# Designing a minibinder for a DUF2794 protein

How can a small protein satisfy backbone hydrogen-bonding groups, oily side chains and scattered charges all at once? That is the problem posed by this site on a DUF2794 domain-containing protein from Alphaproteobacteria, where an exposed strand lies beside a helix. All structures here are predictions, and every binding outcome is inferred from them, with nothing measured.

Target sequence: MSQVSNPKKSRRPLYFTRSELGLILAAYSARVAAGEWRDYALDHLTGSAAFSIFRHTHETPVYVIEKQQRHHKERPQFILRDNKRVLCKATMVQDVINHFDKLPRLISG

Starting binder, 75 residues: NNKEITESSIRAIFGKDGMKLEIREEIDGKEYSTTITAKNIEDLKKYLKKSKDENVKMDLEYMIEVAELREELKQ

Co-folded model of the target and the binder:
Amino acid sequence: MSQVSNPKKSRRPLYFTRSELGLILAAYSARVAAGEWRDYALDHLTGSAAFSIFRHTHETPVYVIEKQQRHHKERPQFILRDNKRVLCKATMVQDVINHFDKLPRLISG
Amino acid sequence: NNKEITESSIRAIFGKDGMKLEIREEIDGKEYSTTITAKNIEDLKKYLKKSKDENVKMDLEYMIEVAELREELKQ
């Protein structure tokens, strides 16, 4: 456990690709078209990336779009969820986006 | 001199009060937290130019793209 030096390679966080992020942001922007920007966060962890949508950043996310990849040789899995349940799982981000596009609008309530 | 990062996580926050990038790194068993706060896209670009970590650069590039979209939509 105790070592003088441990030259260990850092593990890179998982990211959305530029294409994936562009699709997510376009879908999100369409929902805030009434001029109200809601807060969101992009999280990048080992094996996981998340796009979380908040009413305010100190609150629980309203929706989360996740990318999960346990191993670099495996295809990533995309998940749309709210506070309570998984709403959609898919191997292509567009399928999650299609589901997201059908959800109630954040400002229509 | 140059220590190895053994763990890393990155959070980018886009709120109406500004943009924040939080980087957590574990180096030799110690946890370090770095926060980058930006008022505008120019600040983000300065950080991008200074960064030597390609993963951080990629995240900053995404932040800049998102920030540019926010400015367009604010009109």
């Amino acid at each position: 456990m105790s070592q003088v030096s441990n030259p260990k390679k850092s593990r890179r966080p998982l990211y959305f690709t530029r294409s994936e992020l562009g699709l997510i942001l376009a879908a999100y922007s369409a929902r805030v078209a009434a001029g109200e920007w809601r807060d969101y966060a992009l999280d990048h962890l080992t094996g996981s990336a998340a796009f979380s949508i908040f009413r305010h950043t100190h609150e629980t996310p309203v929706y989360v779009i996740e990318k999960q990849q346990r191993h670099h040789k495996e295809r990533p899995q995309f998940i749309l969820r709210d506070n309570k349940r998984v709403l959609c799982k898919a191997t292509m981000v567009q399928d999650v986006i299609n589901h997201f596009d059908k959800l109630p609008r954040l400002i229509s309530g | 001199n140059n220590k190895e990062i053994t763990e890393s996580s990155i959070r980018a926050i886009f709120g109406k009060d500004g943009m924040k990038l939080e980087i957590r790194e574990e180096i030799d068993g110690k946890e370090y937290s770095t926060t980058i706060t930006a008022k505008n896209i120019e600040d983000l670009k300065k950080y991008l130019k200074k960064s030597k970590d390609e993963n951080v650069k990629m995240d900053l590039e995404y932040m800049i793209e998102v920030a540019e979209l926010r400015e367009e939509l604010k009109q």

The binder's first strand pairs with target residues Tyr40 to His44, while its second helix rests against the target's Tyr15, Arg18, Leu21 and Leu25. Each candidate is made from and compared with the parent sequence, the best design so far.

## The N-terminal loop and second helix

Q: What happens with I5S in the binder's loop and E65N in its helix?

A: Computed binding holds level, and the parent sequence stays. Ile5 only grazes the target, and Ser5 finds no lasting contact. Asn65 gives up Glu65's salt bridge to target Arg18. New interactions with target Arg11 and Arg12 appear elsewhere and may compensate.

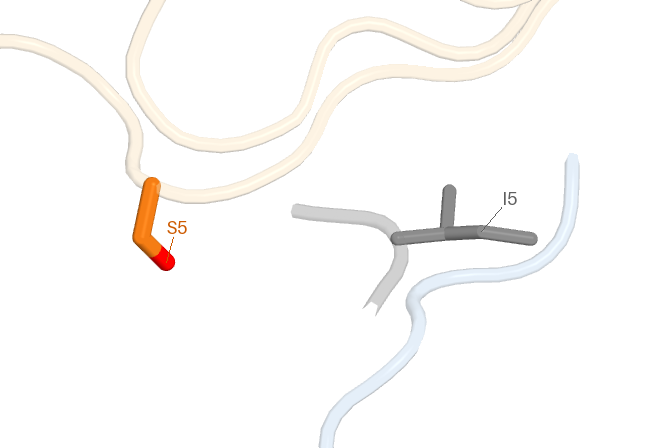
I5S, with the old binder overlaid on the new pose, old side chain gray and new orange; target residues, blue in close-ups, are too distant to appear here. The close-ups each come from a single predicted structure, whose polar contacts are dashed; only those that persist from model to model count as bonds in the text.

## Along the paired strand

Q: How does S8V, early in the strand, fare?

A: Computed binding goes up sharply, making this the parent sequence. Ser8 merely brushes the target, whereas Val8 settles against target Pro13. Valine's branched, nonpolar side chain suits both a strand and a proline ring, which probably explains the gain.

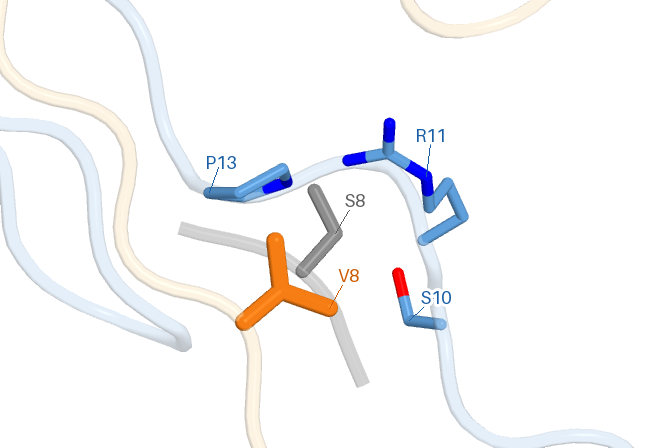
S8V beside target Ser10, Arg11 and Pro13.

Q: What about F14M, farther along?

A: Down goes computed binding, so the mutation is dropped. Like Phe14, Met14 touches target Tyr40 and hydrogen-bonds to its backbone, but binder Tyr62 loses contact with target Leu21. A flexible chain may fit here less snugly than a flat ring.

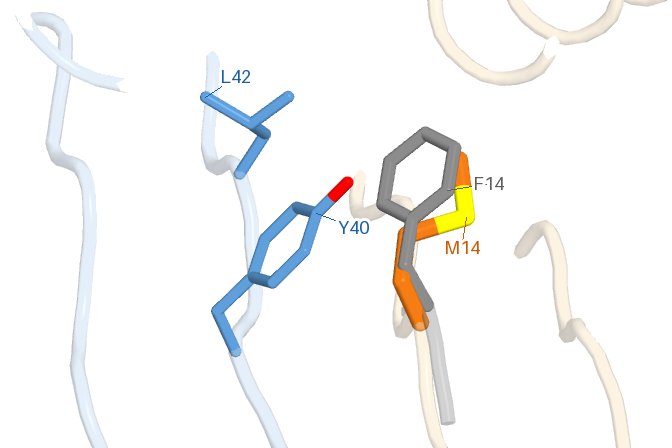
F14M with target Tyr40 and Leu42.

Q: What does reversing a charge with R11D do?

A: Computed binding goes down steeply, and the parent sequence is kept. Binder Arg11 lies against target Asp43 and forms a salt bridge with it. Asp11 loses both interactions and presumably repels that acid. Backbone hydrogen bonds to target Tyr40 and His44 also vanish, suggesting that the strand pairing loosens.

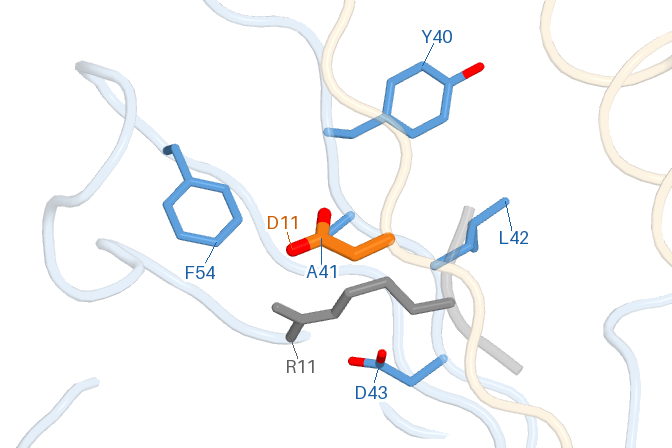
R11D near target Ala41, Leu42 and Asp43.

Q: And G15K, at the strand's end?

A: Computed binding goes up, and this candidate becomes the parent sequence. Gly15 scarcely reaches target Asp39, while Lys15 lies against both Asp39 and Thr57. The added surface likely helps, as may a positive charge near an acid, although no salt bridge is seen.

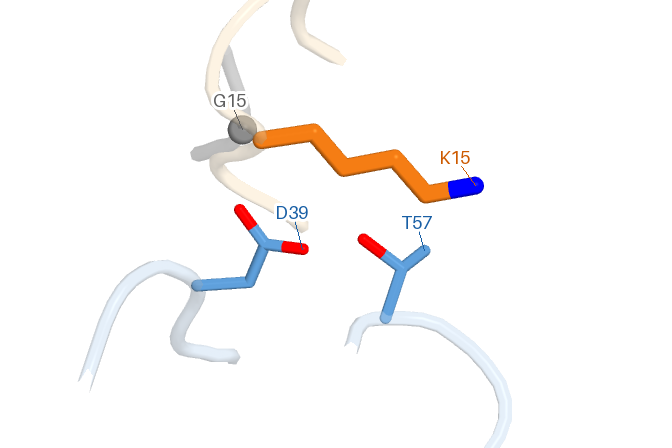
G15K with target Asp39 and Thr57.

## The strand and its flanks

Q: How does the loop mutation E4W turn out?

A: It sends computed binding down and is discarded. Glu4 has no stable target contact, and Trp4 only skims target Lys8. Binder Glu7 gains a hydrogen bond to target Thr46, so the contacts do not explain the decline.

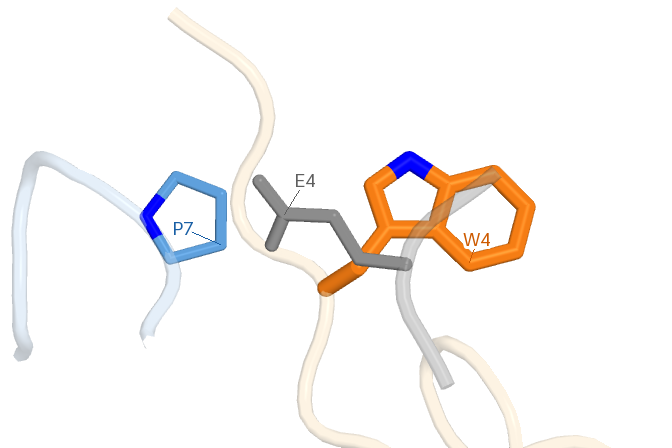
E4W near target Pro7, with the old binder overlaid on the new pose.

Q: What follows from a neutral residue in the strand, R11S?

A: Computed binding goes down a long way, leaving the parent sequence in place. Ser11 hydrogen-bonds to target Asp43, but lacks arginine's salt bridge and packing, and new contacts elsewhere do not make up the difference. Together with R11D, this suggests that the position needs length and positive charge.

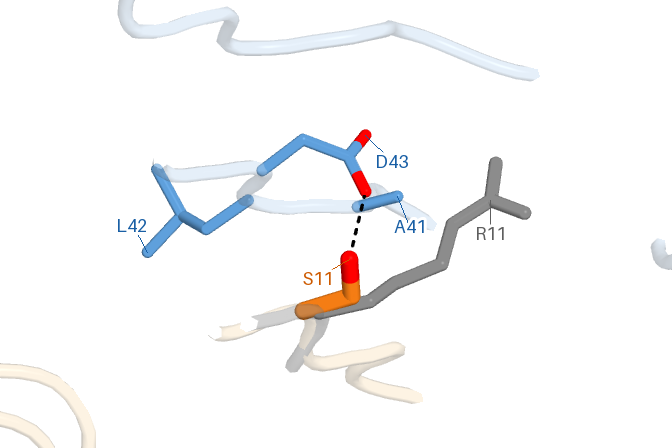
R11S with target Ala41, Leu42 and Asp43.

Q: What comes of M58E in the second helix?

A: With computed binding going down, it is set aside. Met58 makes only glancing contact with target Arg12, and Glu58 has no steady partner. An acid near an arginine does not guarantee a salt bridge, and the small change in contacts leaves the loss unexplained.

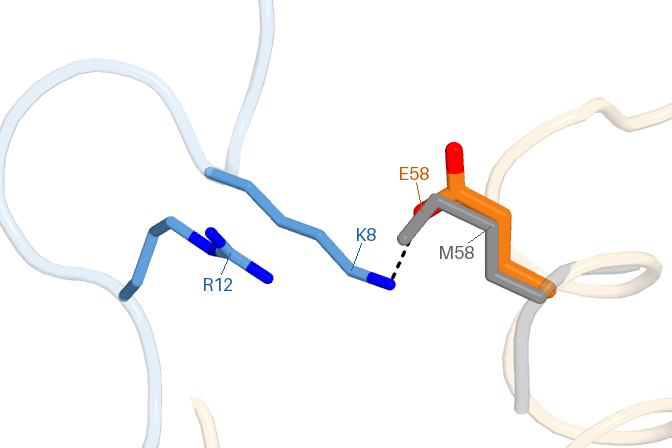
M58E with target Lys8 and Arg12.

Q: How about an acid in the strand, S9D?

A: Computed binding goes down, and serine stays. Asp9 presses against target Leu45, which Ser9 hardly touches in the parent sequence, but leucine is a poor partner for a charge. The binder's helix also loses contacts with target Tyr40 and Ala26, perhaps reflecting a shifted fit.

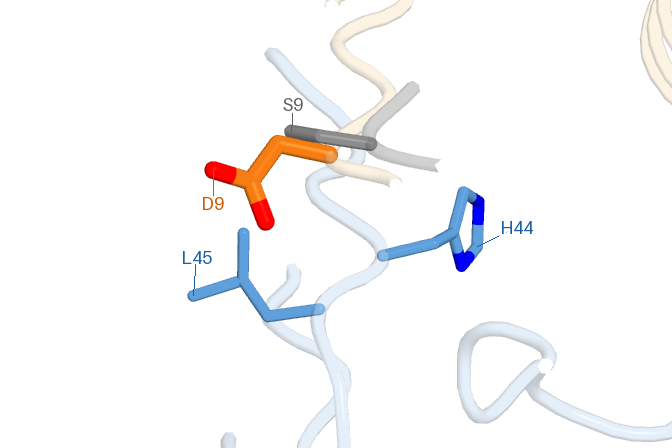
S9D beside target His44 and Leu45.

Q: What does a larger ring, F14W, bring?

A: It takes computed binding far down and is not kept. Trp14 retains Phe14's packing and backbone hydrogen bond with target Tyr40, so the contacts offer no clear cause. Given the methionine result too, phenylalanine's particular shape may matter.

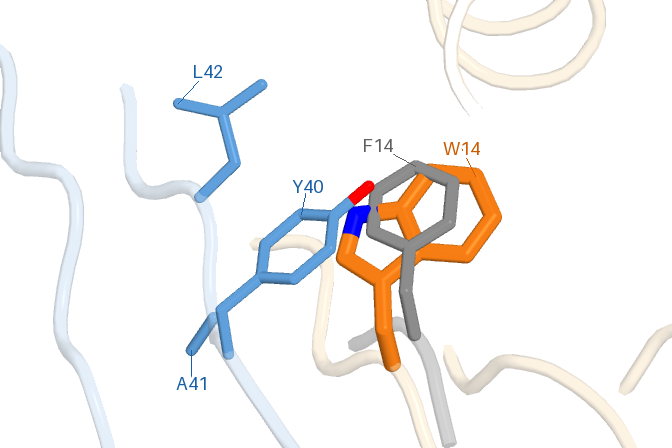
F14W with target Tyr40, Ala41 and Leu42.

## Where strand and helix meet the target

Q: What happens with the isomer swap I10L?

A: Computed binding goes down, so the parent sequence stands. Leu10 keeps the backbone pairing with target His44, but trades Ile10's packing against Pro13 for Tyr15 and His44. Binder Asp59 gains a salt bridge to target Arg12, while binder Tyr62 loses a hydrogen bond to the backbone of target Phe16.

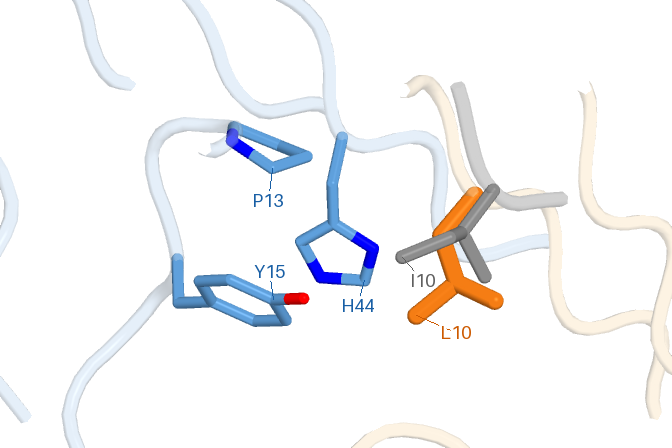
I10L among target Pro13, Tyr15 and His44.

Q: And I10L together with D59A?

A: Computed binding goes up, and both mutations enter the parent sequence. Leu10 again lies against target Tyr15 and His44. Ala59 gives up Asp59's hydrogen bond to Tyr15 and has no steady target contact. Since I10L alone lowers computed binding, D59A makes the difference when leucine is present, perhaps by removing a charge beside the new nonpolar packing. Its effect alone is untested.

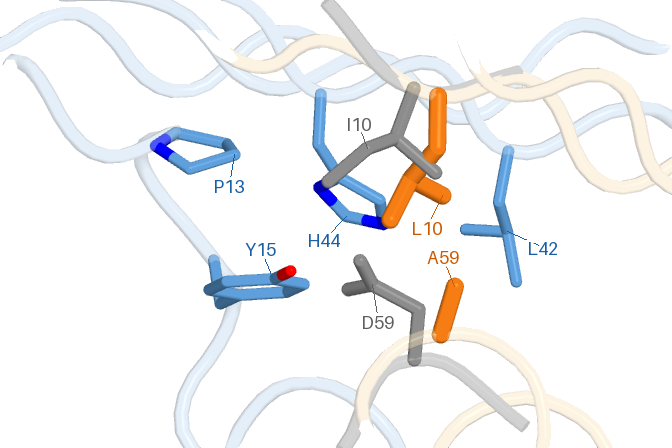
I10L and D59A with target Pro13, Tyr15, Leu42 and His44.

Q: How do M58L and E65D fare as a pair?

A: Computed binding is essentially unchanged, and neither is adopted. Leu58 loses Met58's faint contact with target Arg12, and the shorter Asp65 only grazes target Arg18. Glu65's salt bridge has now disappeared twice without evident cost, though always alongside another mutation.

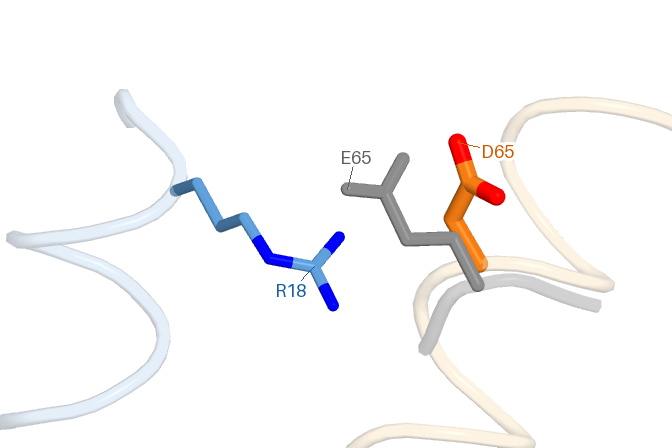
E65D beside target Arg18.

## The strand and the loop before it

Q: What does a longer side chain do in A12M?

A: Computed binding goes down, and alanine remains. Met12 keeps Ala12's backbone hydrogen bond with target Leu42 and adds packing there. However, binder Lys16 and Tyr62 lose hydrogen bonds to target Asp39 and His44, respectively. The extra bulk may push its neighbors out of place.

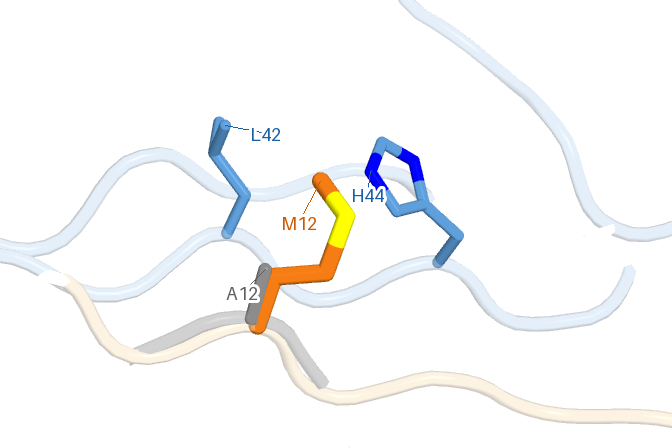
A12M with target Leu42 and His44.

Q: What does F14W do in the current parent sequence?

A: Again computed binding goes down heavily, and Phe14 is retained. The contacts with target Tyr40 persist, and the binder's helix gains interactions with target Gly22 and Arg18, but binder Lys16 loses its hydrogen bond to target Asp39. Two backgrounds now suggest that tryptophan fits poorly here.

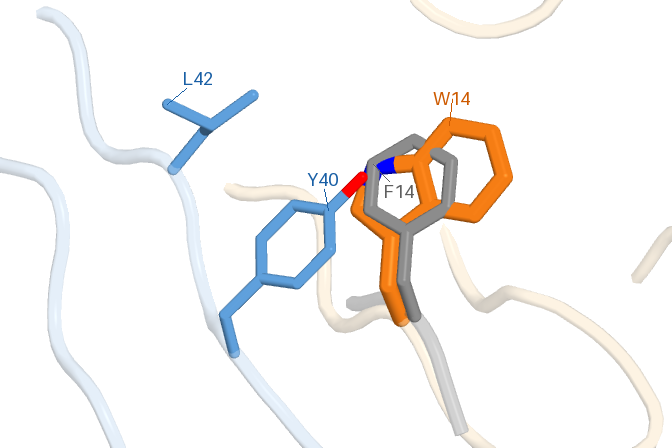
F14W beside target Tyr40 and Leu42.

Q: What about K3Y in the loop?

A: Computed binding stays about the same, as does the parent sequence. Lys3 brushes target Lys8, and Tyr3 has no lasting contact. Binder Thr6 gains a backbone hydrogen bond with target Lys9, while binder Lys16 loses its bond to target Asp39, possibly an even trade.

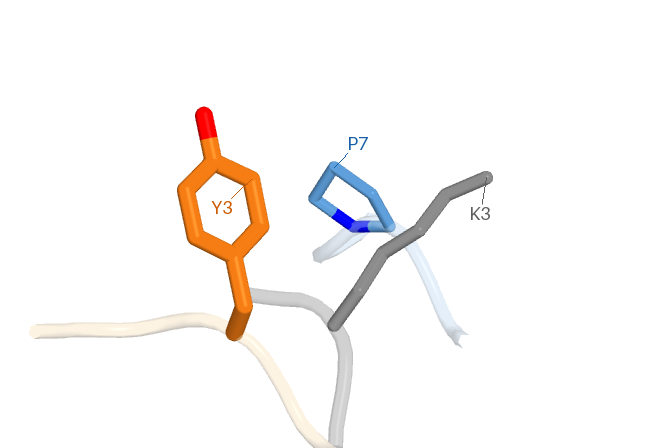
K3Y near target Pro7, with the old binder overlaid on the new pose.

## What this target asks of a binder

The best design carries S8V, I10L, G15K and D59A. Its computed binding is far above the starting design's, and its interface is predicted with confidence.

Final sequence: NNKEITEVSLRAIFKKDGMKLEIREEIDGKEYSTTITAKNIEDLKKYLKKSKDENVKMALEYMIEVAELREELKQ

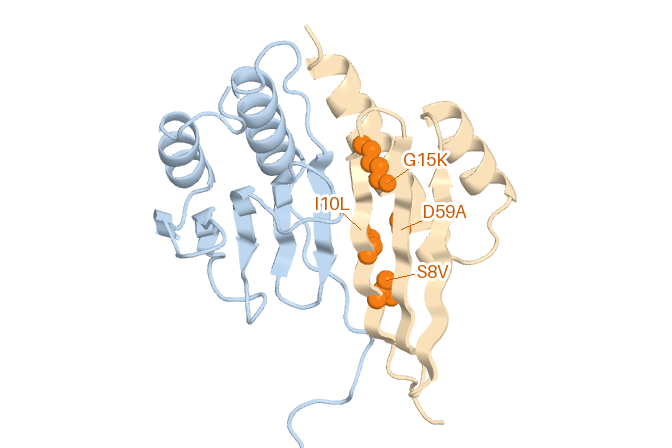
The final complex, with the target pale blue, the binder pale orange and side chains that differ from the start as orange spheres.

The predictions favor a strand whose binder positions 10, 12 and 14 pair with the backbone of target His44, Leu42 and Tyr40. Along it, they favor nonpolar Val8 against target Pro13, long and positive Arg11 against Asp43, small Ala12, aromatic Phe14 against Tyr40, and Lys15 beside Asp39. Leu10 is favored only in company with Ala59.

The modelled helix completes the interface, with binder Tyr62 against target Tyr15 and His44, and nonpolar Val66, Leu69 and Leu73 covering target Leu42, Leu21, Leu25 and Ala26. These helix positions are not varied here, while Glu65's salt bridge appears less important.

In the binder, the predictions argue against acids at 9, 11 and 58, serine at 11, methionine at 12 or 14, and tryptophan at 4 or 14. Added contacts seem to pay only when the side chain suits its partner and leaves the surrounding fit intact.